# Fitting a nanobody to a globin-family domain

The surface this nanobody covers is mostly helical, drawing on stretches near both ends of the target's sequence and mixing charged, polar and nonpolar side chains. The target is a globin family profile domain-containing protein from a viral metagenome. Every structure and outcome here is computed, so effects on binding are plausible estimates rather than measurements.

Target: MSETDILIEFKTSLINFFDELIDQFPNEGDLIVIRIFLKDQIPIKDIMDIFLLKINKDDQHLKKMVKERNESFFLDHNIFDSLGRDRINHFKKIWRSGNLDQEDKLVIWKWVDLFIHISDKYVKAKNP

Starting nanobody: EVQLVESGGGLVQAGGSLRLSCVASGITFRFSEMAWYRQPPGNERDWVATIGSFYYYYADSVKGRFTVSRDNAKNTLYLQMNSLEPEDTATYYCWDGMDLIWGQGTLVTVSS

Structure prediction before any mutation:
Amino acid sequence: MSETDILIEFKTSLINFFDELIDQFPNEGDLIVIRIFLKDQIPIKDIMDIFLLKINKDDQHLKKMVKERNESFFLDHNIFDSLGRDRINHFKKIWRSGNLDQEDKLVIWKWVDLFIHISDKYVKAKNP
Amino acid sequence: EVQLVESGGGLVQAGGSLRLSCVASGITFRFSEMAWYRQPPGNERDWVATIGSFYYYYADSVKGRFTVSRDNAKNTLYLQMNSLEPEDTATYYCWDGMDLIWGQGTLVTVSS
Repeated sequence: MSETDILIEFKTSLINFFDELIDQFPNEGDLIVIRIFLKDQIPIKDIMDIFLLKINKDDQHLKKMVKERNESFFLDHNIFDSLGRDRINHFKKIWRSGNLDQEDKLVIWKWVDLFIHISDKYVKAKNP
Repeated sequence: EVQLVESGGGLVQAGGSLRLSCVASGITFRFSEMAWYRQPPGNERDWVATIGSFYYYYADSVKGRFTVSRDNAKNTLYLQMNSLEPEDTATYYCWDGMDLIWGQGTLVTVSS
């Protein structure tokens, strides 16, 4: 699987995640803006580079907190803060809204696991 | 514990049809994403199709011939394969993107 194929997989997975959120929260216009931004406004490699920068920061501290399902840390330092450029706290608002149950939150954590998994494939493909 | 069990593979003549099933246990299909991959003999595993709650995508090589679907009541993922060609010969794997697990695979052989 080529580096380009993995980048396409990563971008597609992010868009699919936001599409799932939009389906569940159709009145959250900020989600739609983020989805359009990811699809049309950011080069595919930059999406991955920004994600890797965040997940590897501070000796992979964010990655460790995701593994632990540390909700408090995630809401203050999550990997999605820069995806919408000026859309700080969008996930924080949804997460705290009371419209997500614990099963929903677990599925969101599993989506983050998937994004990390794909990013690990990308790093391995660059450094065989 | 999450488990994926594929079935429905076998020998089929070119131009024929086959339906693969993947029964998932321990999965909630709400908000989830699953996929089919295939591994031709002596080759790497290739993506075939992806399905979420309301979206689906196909590799160009199977568009118009394959249809992915899901039955949430049965926790079952399907791949309907029509107009099969010898190049479709592979072991077909179910992939759960939420739990990062593979099924054991089911062999499809398409004879000329």

Numbering is sequential along each chain, not by an antibody scheme. Substitutions are always in the binder, and each round is compared with the current lead, initially the starting nanobody.

## Round 1

Problem: What do G52D and F54Y do in CDR2?

Solution: They are predicted to be very harmful, leaving no reliable pose. Gly52 grazed the target's Glu20, and Phe54 lay against its Asp19, Glu20 and Asp23. Aspartate may be repelled by this acidic patch, though neither substitution is tested alone.

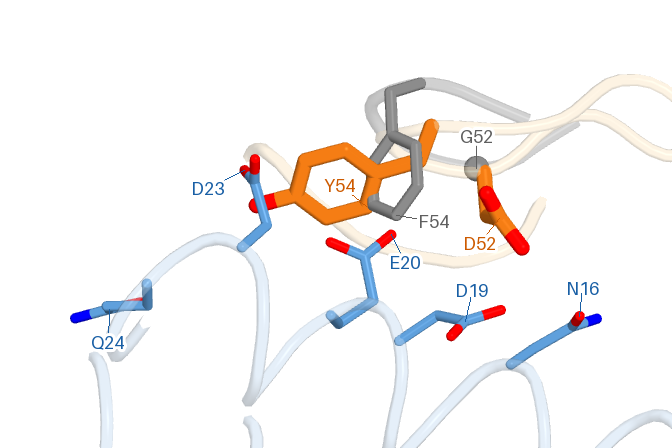
G52D and F54Y, overlaid on the earlier pose near the target's Asp19, Glu20 and Asp23, with old side chains gray, new ones orange and target residues blue. In every panel, a dashed line is a polar contact in that particular model; the discussion ignores those that don't recur across predictions.

## Round 2

Problem: How do S32L in CDR1 and S53R in CDR2 fare?

Solution: The pair is predicted to be very helpful and becomes the current lead. Leu32 presses against the target's Glu20, which serine only brushed. Arg53 replaces hydrogen bonds to Glu20 with salt bridges to both Glu20 and Asp23, a plausible source of the gain. Elsewhere, hydrogen bonds form to the target's Ser13 and Glu9, while the binder's Arg30 loses its salt bridge.

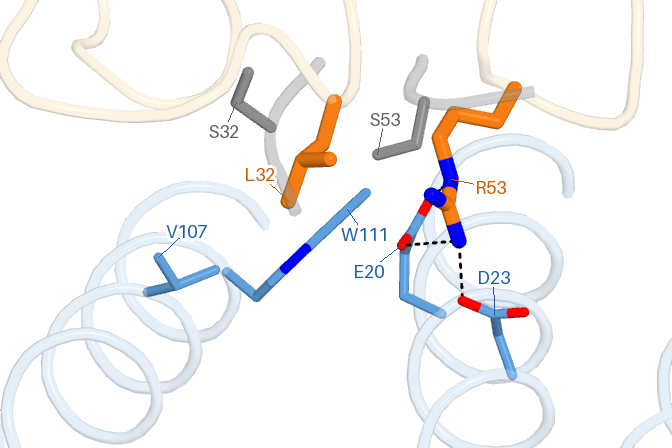
S32L and S53R with the target's Glu20, Asp23, Val107 and Trp111.

## Round 3

Problem: What follows from R30N and E33Q in CDR1, with G52K in CDR2?

Solution: A very harmful effect is predicted, with no dependable placement. Arg30 had no lasting contact, but Glu33 hydrogen-bonded to the target's Ser13 and Asn16, and Gly52 skimmed Asn16. Disturbed bonds or crowding by lysine could be responsible.

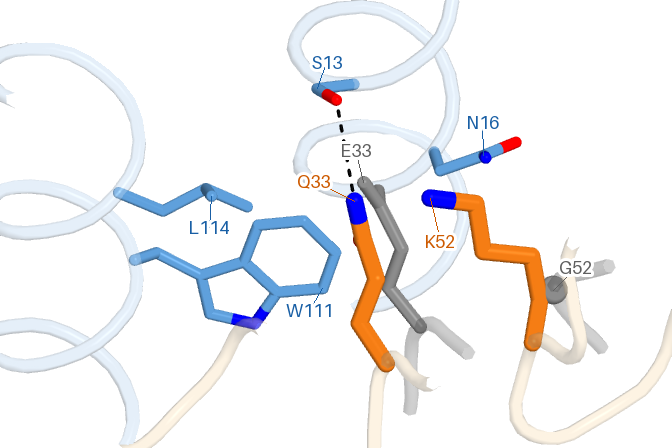
E33Q and G52K with the target's Ser13, Asn16, Trp111 and Leu114.

## Round 4

Problem: What does L32I do in CDR1?

Solution: It is predicted to be very harmful. Leu32 rested on the target's Glu20, whereas the variant cannot be placed confidently. Isoleucine branches closer to the backbone and may strain the loop, but the contacts do not settle this.

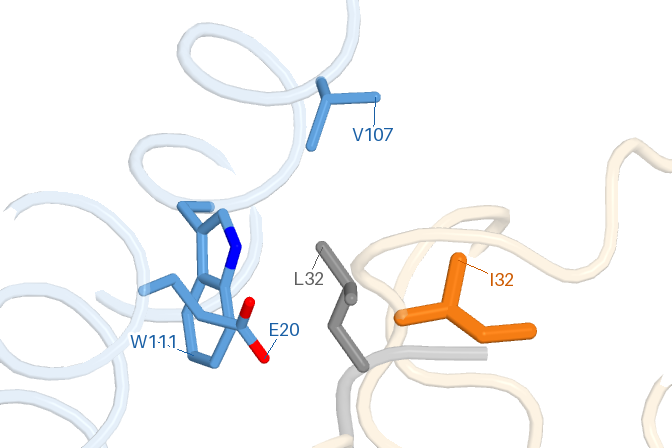
L32I with the target's Glu20, Val107 and Trp111.

## Round 5

Problem: How does G97F affect CDR3?

Solution: The prediction is very harmful, and no convincing pose remains. Gly97 lay just within reach of the target's Lys110 and Leu114. A ring may not fit there, or the loop may need glycine's flexibility.

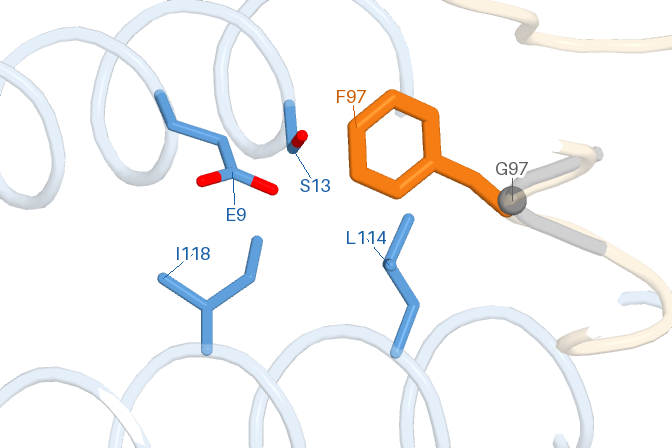
G97F, overlaid on the earlier pose near the target's Ser13, Leu114 and Ile118.

## Round 6

Problem: What happens with T28V in CDR1?

Solution: It is predicted to be harmless, and the lead stays. Neither residue keeps contact with the target, so exchanging a hydroxyl for a methyl presumably matters little.

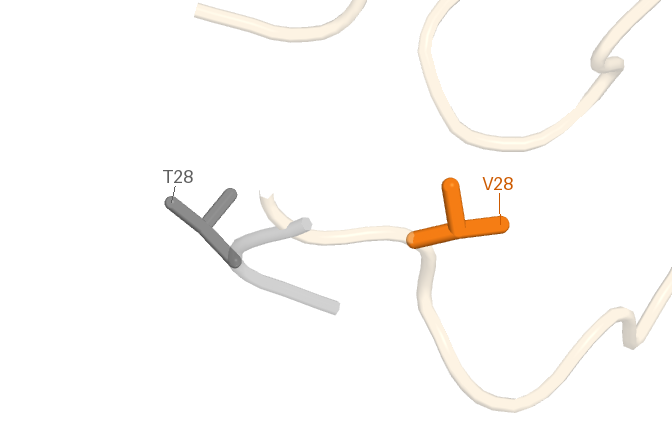
T28V, with the old binder overlaid on the new pose and no target residue close enough to draw.

## Round 7

Problem: What does L32G do in CDR1?

Solution: This is predicted to be harmless but is not adopted. Glycine gives up leucine's contact with the target's Glu20. That contact therefore seems dispensable, pointing to Arg53 as the likelier contributor in round 2.

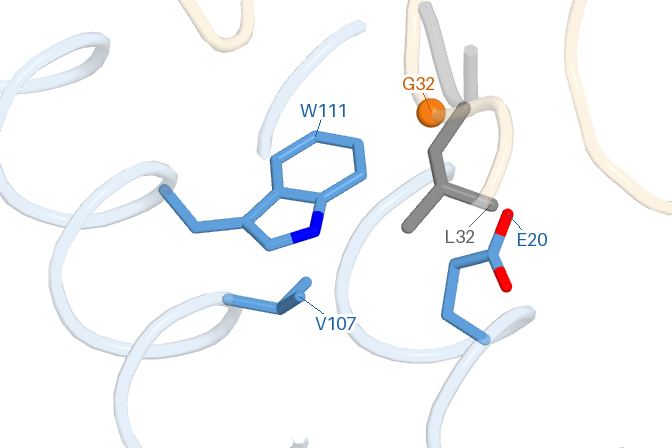
L32G with the target's Glu20, Val107 and Trp111.

## Round 8

Problem: How does Y55N fare in CDR2?

Solution: It is predicted to be helpful and joins the current lead. Tyr55 had no persistent contact, whereas asparagine's short amide hydrogen-bonds to the target's Asn16 and Asp19, apparently suiting this polar surface. The binder's Phe54 also gains contact with the target's Glu20.

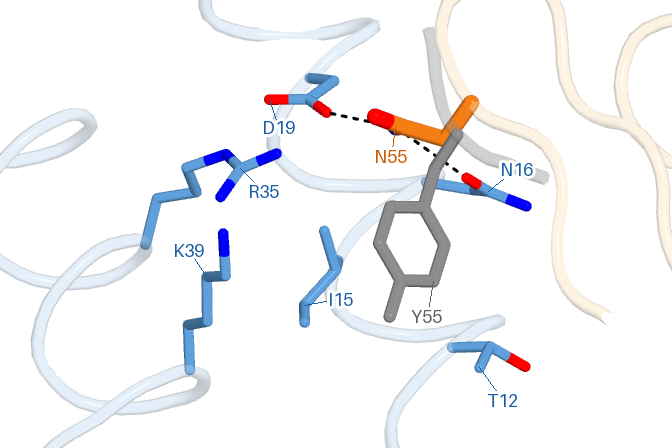
Y55N with the target's Ile15, Asn16, Asp19 and Arg35.

## Round 9

Problem: What about N55V at the same CDR2 position?

Solution: Valine is predicted to be harmless, leaving the lead unchanged. It loses asparagine's hydrogen bonds and only skims the target's Asn16, Asp19 and Arg35. Removing tyrosine may thus have mattered as much as making those bonds.

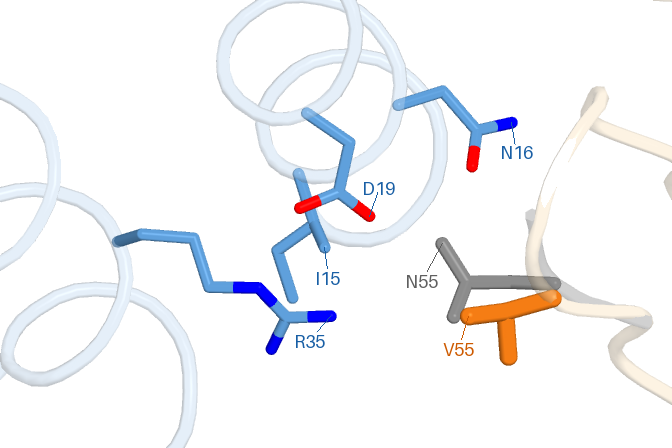
N55V with the target's Asn16, Asp19 and Arg35.

## Round 10

Problem: What comes of T50Y and N55I in CDR2, with G97L in CDR3?

Solution: Together they are predicted to be very harmful, with no trustworthy pose. Thr50 grazed the target's Asn16, Asn55 bonded to its Asn16 and Asp19, and Gly97 lay near its Leu114. Since position 55 accepted valine, added bulk at 50 or 97 seems the likelier cause.

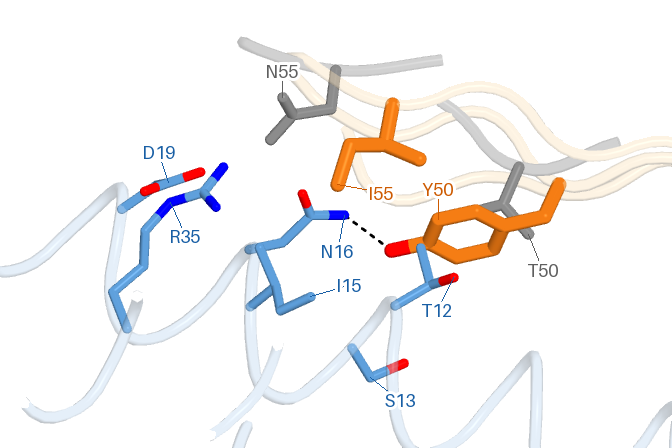
T50Y and N55I with the target's Thr12, Ser13, Asn16 and Asp19.

## Round 11

Problem: How do N55R and Y57I affect CDR2?

Solution: The pair is predicted to be harmless and is not kept. Arg55 trades hydrogen bonds for contact with the target's Ile15, close to the like charge of its Arg35. Ile57 retains tyrosine's contact with the target's Thr12 but loses the bond to Asn16.

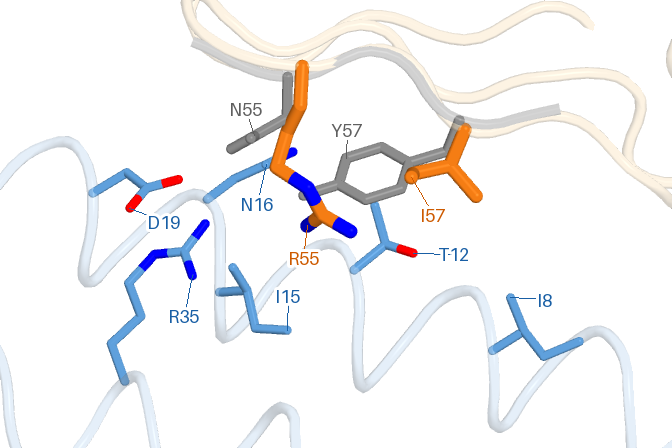
N55R and Y57I with the target's Thr12, Ile15, Asn16 and Arg35.

## Round 12

Problem: What do E33N in CDR1 and Y56T and Y57G in CDR2 do?

Solution: They are predicted to be helpful, and all three enter the current lead. Asn33 keeps glutamate's hydrogen bonds to the target's Ser13 and Asn16 and lies against its Trp111 and Leu114. Tyr56 had no steady contact, while Tyr57 touched the target's Thr12 and bonded to Asn16. Their replacements merely brush Thr12, whose backbone now bonds to the binder's Asn55. Shedding charge and bulk may improve the fit, but no single substitution can be credited.

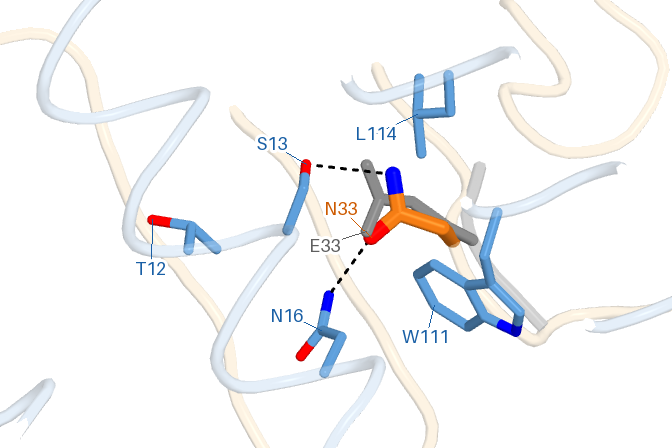
E33N with the target's Ser13, Asn16, Trp111 and Leu114.

## Round 13

Problem: How do T50Y and F54T in CDR2 fare with G97S in CDR3?

Solution: This set is predicted to be very harmful and yields no reliable arrangement. Thr50 sat against the target's Thr12, Phe54 covered its Asp19 and Asp23, and Gly97 grazed its Leu114. Changes at 50 and 97 again accompany a setback, though their shares cannot be separated.

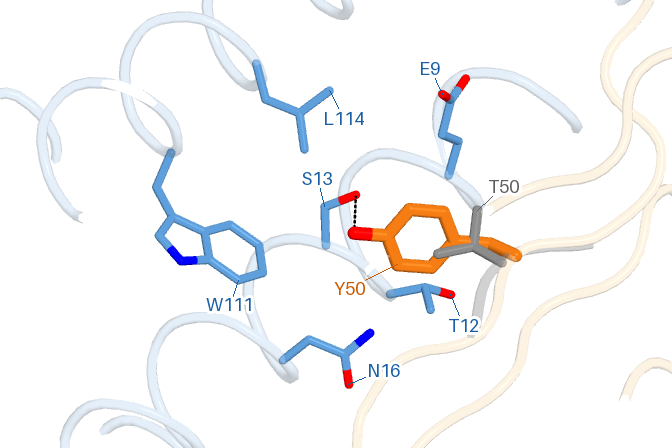
T50Y with the target's Glu9, Thr12, Ser13 and Asn16.

## Round 14

Problem: What happens with N33R in CDR1 and F54L in CDR2?

Solution: A very harmful outcome is predicted, with the binder's position uncertain. Asn33 nestled among the target's Ser13, Asn16, Trp111 and Leu114, where arginine may be too long. Losing Phe54's ring over the target's Asp19 and Asp23 could also contribute.

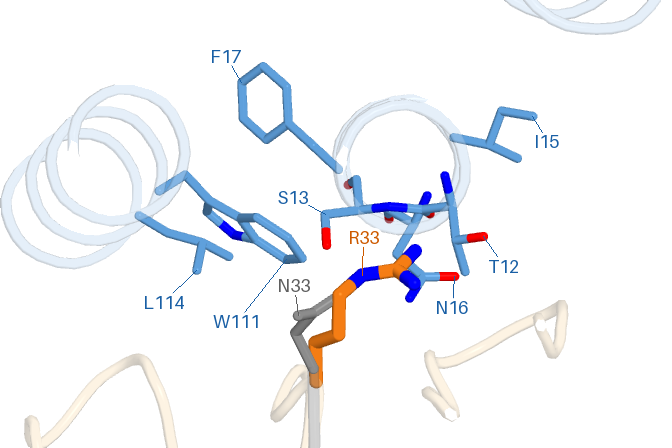
N33R, overlaid on the earlier pose near the target's Ser13, Asn16, Trp111 and Leu114.

## Round 15

Problem: What follows from L32Y in CDR1, with G57Q and A59V in CDR2?

Solution: These are predicted to be harmless and are left behind. Tyr32 reaches beyond the target's Glu20 to its Val107 and Trp111, and Gln57 settles on its Thr12. Val59 touches the target's Asp5 less than alanine did, and two hydrogen bonds disappear elsewhere, perhaps offsetting the gains.

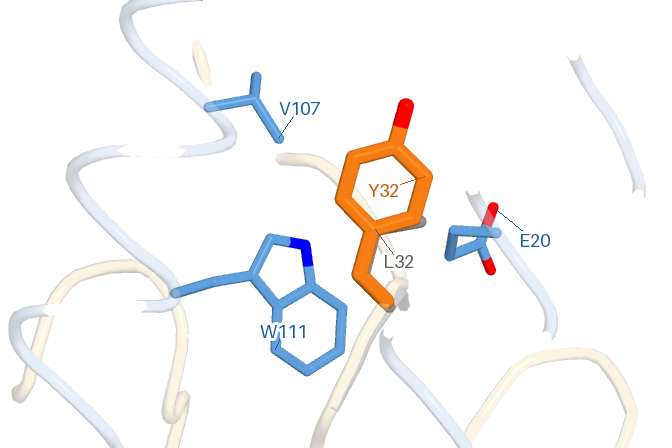
L32Y with the target's Glu20, Val107 and Trp111.

## Round 16

Problem: What do I51K and F54I do in CDR2?

Solution: The prediction is harmless, so the lead stands. Position 51 only skims the target's Asn16 either way. Ile54 keeps contact with the target's Asp19 but loses Asp23, while the binder's Arg53 gains contacts along that patch, possibly compensating.

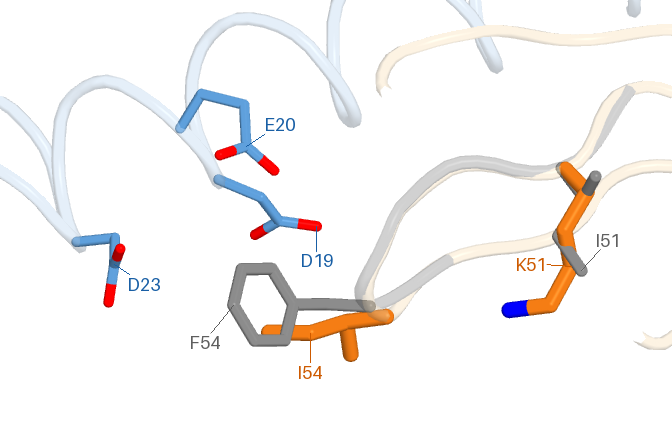
I51K and F54I with the target's Asp19, Glu20 and Asp23.

## Round 17

Problem: How do R53K and F54Y fare in CDR2?

Solution: They are predicted to be harmless, without displacing the lead. Lys53 keeps the salt bridge to the target's Asp23 but loses the one to Glu20. Tyr54 preserves the ring's contacts and adds a hydrogen bond to Asp23. Its acceptance here casts more suspicion on G52D in round 1.

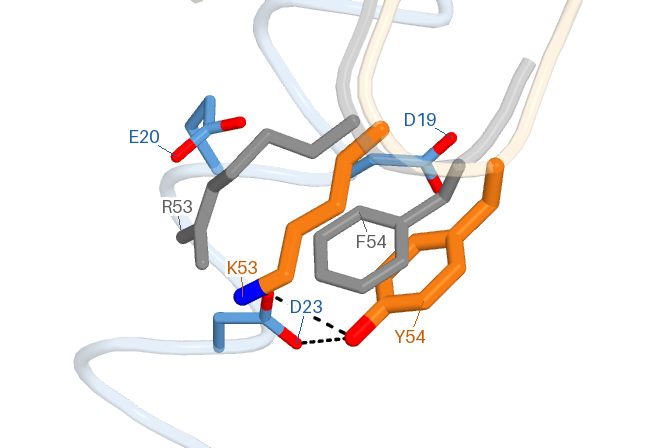
R53K and F54Y with the target's Asp19, Glu20 and Asp23.

## Round 18

Problem: What comes of R30F and L32M in CDR1, with W95H in CDR3?

Solution: The trio is predicted to be harmless and is not retained. Position 30 still makes no steady contact, while Met32 extends from the target's Glu20 to its Val107 and Trp111. His95 loses tryptophan's contacts with the target's Leu114 and His117, and the binder's Asn33 loses its bond to the target's Ser13. Gains and losses may cancel.

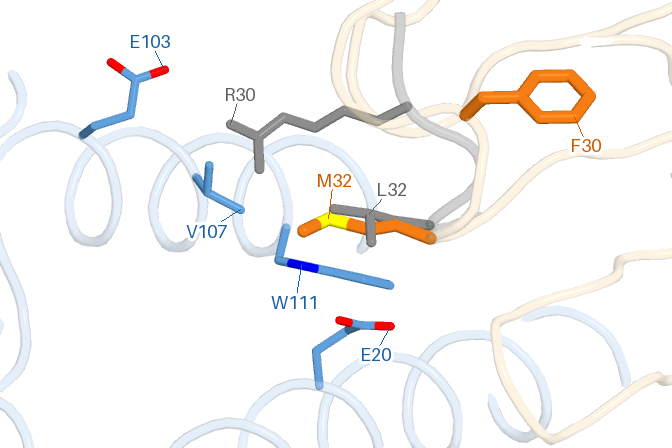
R30F and L32M with the target's Glu20, Val107 and Trp111.

## What this target wants

The best design comes from round 12 and carries S32L, E33N, S53R, Y55N, Y56T and Y57G. It is predicted to be far better than the start, with a confidently modelled interface.

Final nanobody: EVQLVESGGGLVQAGGSLRLSCVASGITFRFLNMAWYRQPPGNERDWVATIGRFNTGYADSVKGRFTVSRDNAKNTLYLQMNSLEPEDTATYYCWDGMDLIWGQGTLVTVSS

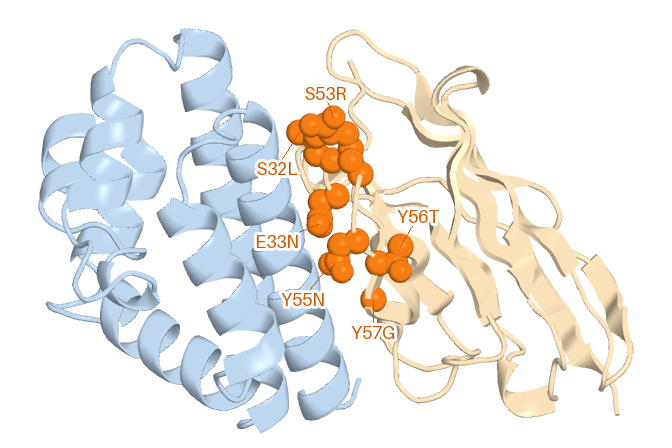
The final complex, with the target pale blue, the binder pale orange and side chains that differ from the start as orange spheres.

The predictions favor a positive side chain at binder position 53, facing the target's Glu20 and Asp23, beside a ring or isoleucine at 54. They favor a compact hydrogen-bonding residue at 33, reaching the target's Ser13 and Asn16, and asparagine over tyrosine at 55, though valine does about as well.

In CDR3, the nonpolar Trp95, Met98 and Leu100 cover the target's Trp111, Leu114 and His117, while Asp99 pairs with its Lys110. Framework residues Tyr37 and Trp47 meet the target's N-terminal end. Of these binder positions, only 95 was varied, and it accepted histidine alongside other substitutions.

The predictions argue against isoleucine at 32 and phenylalanine at 97. With less certainty, because these changes came in combinations, they favor keeping glycine at 52 and 97 and avoiding tyrosine at 50 and arginine at 33.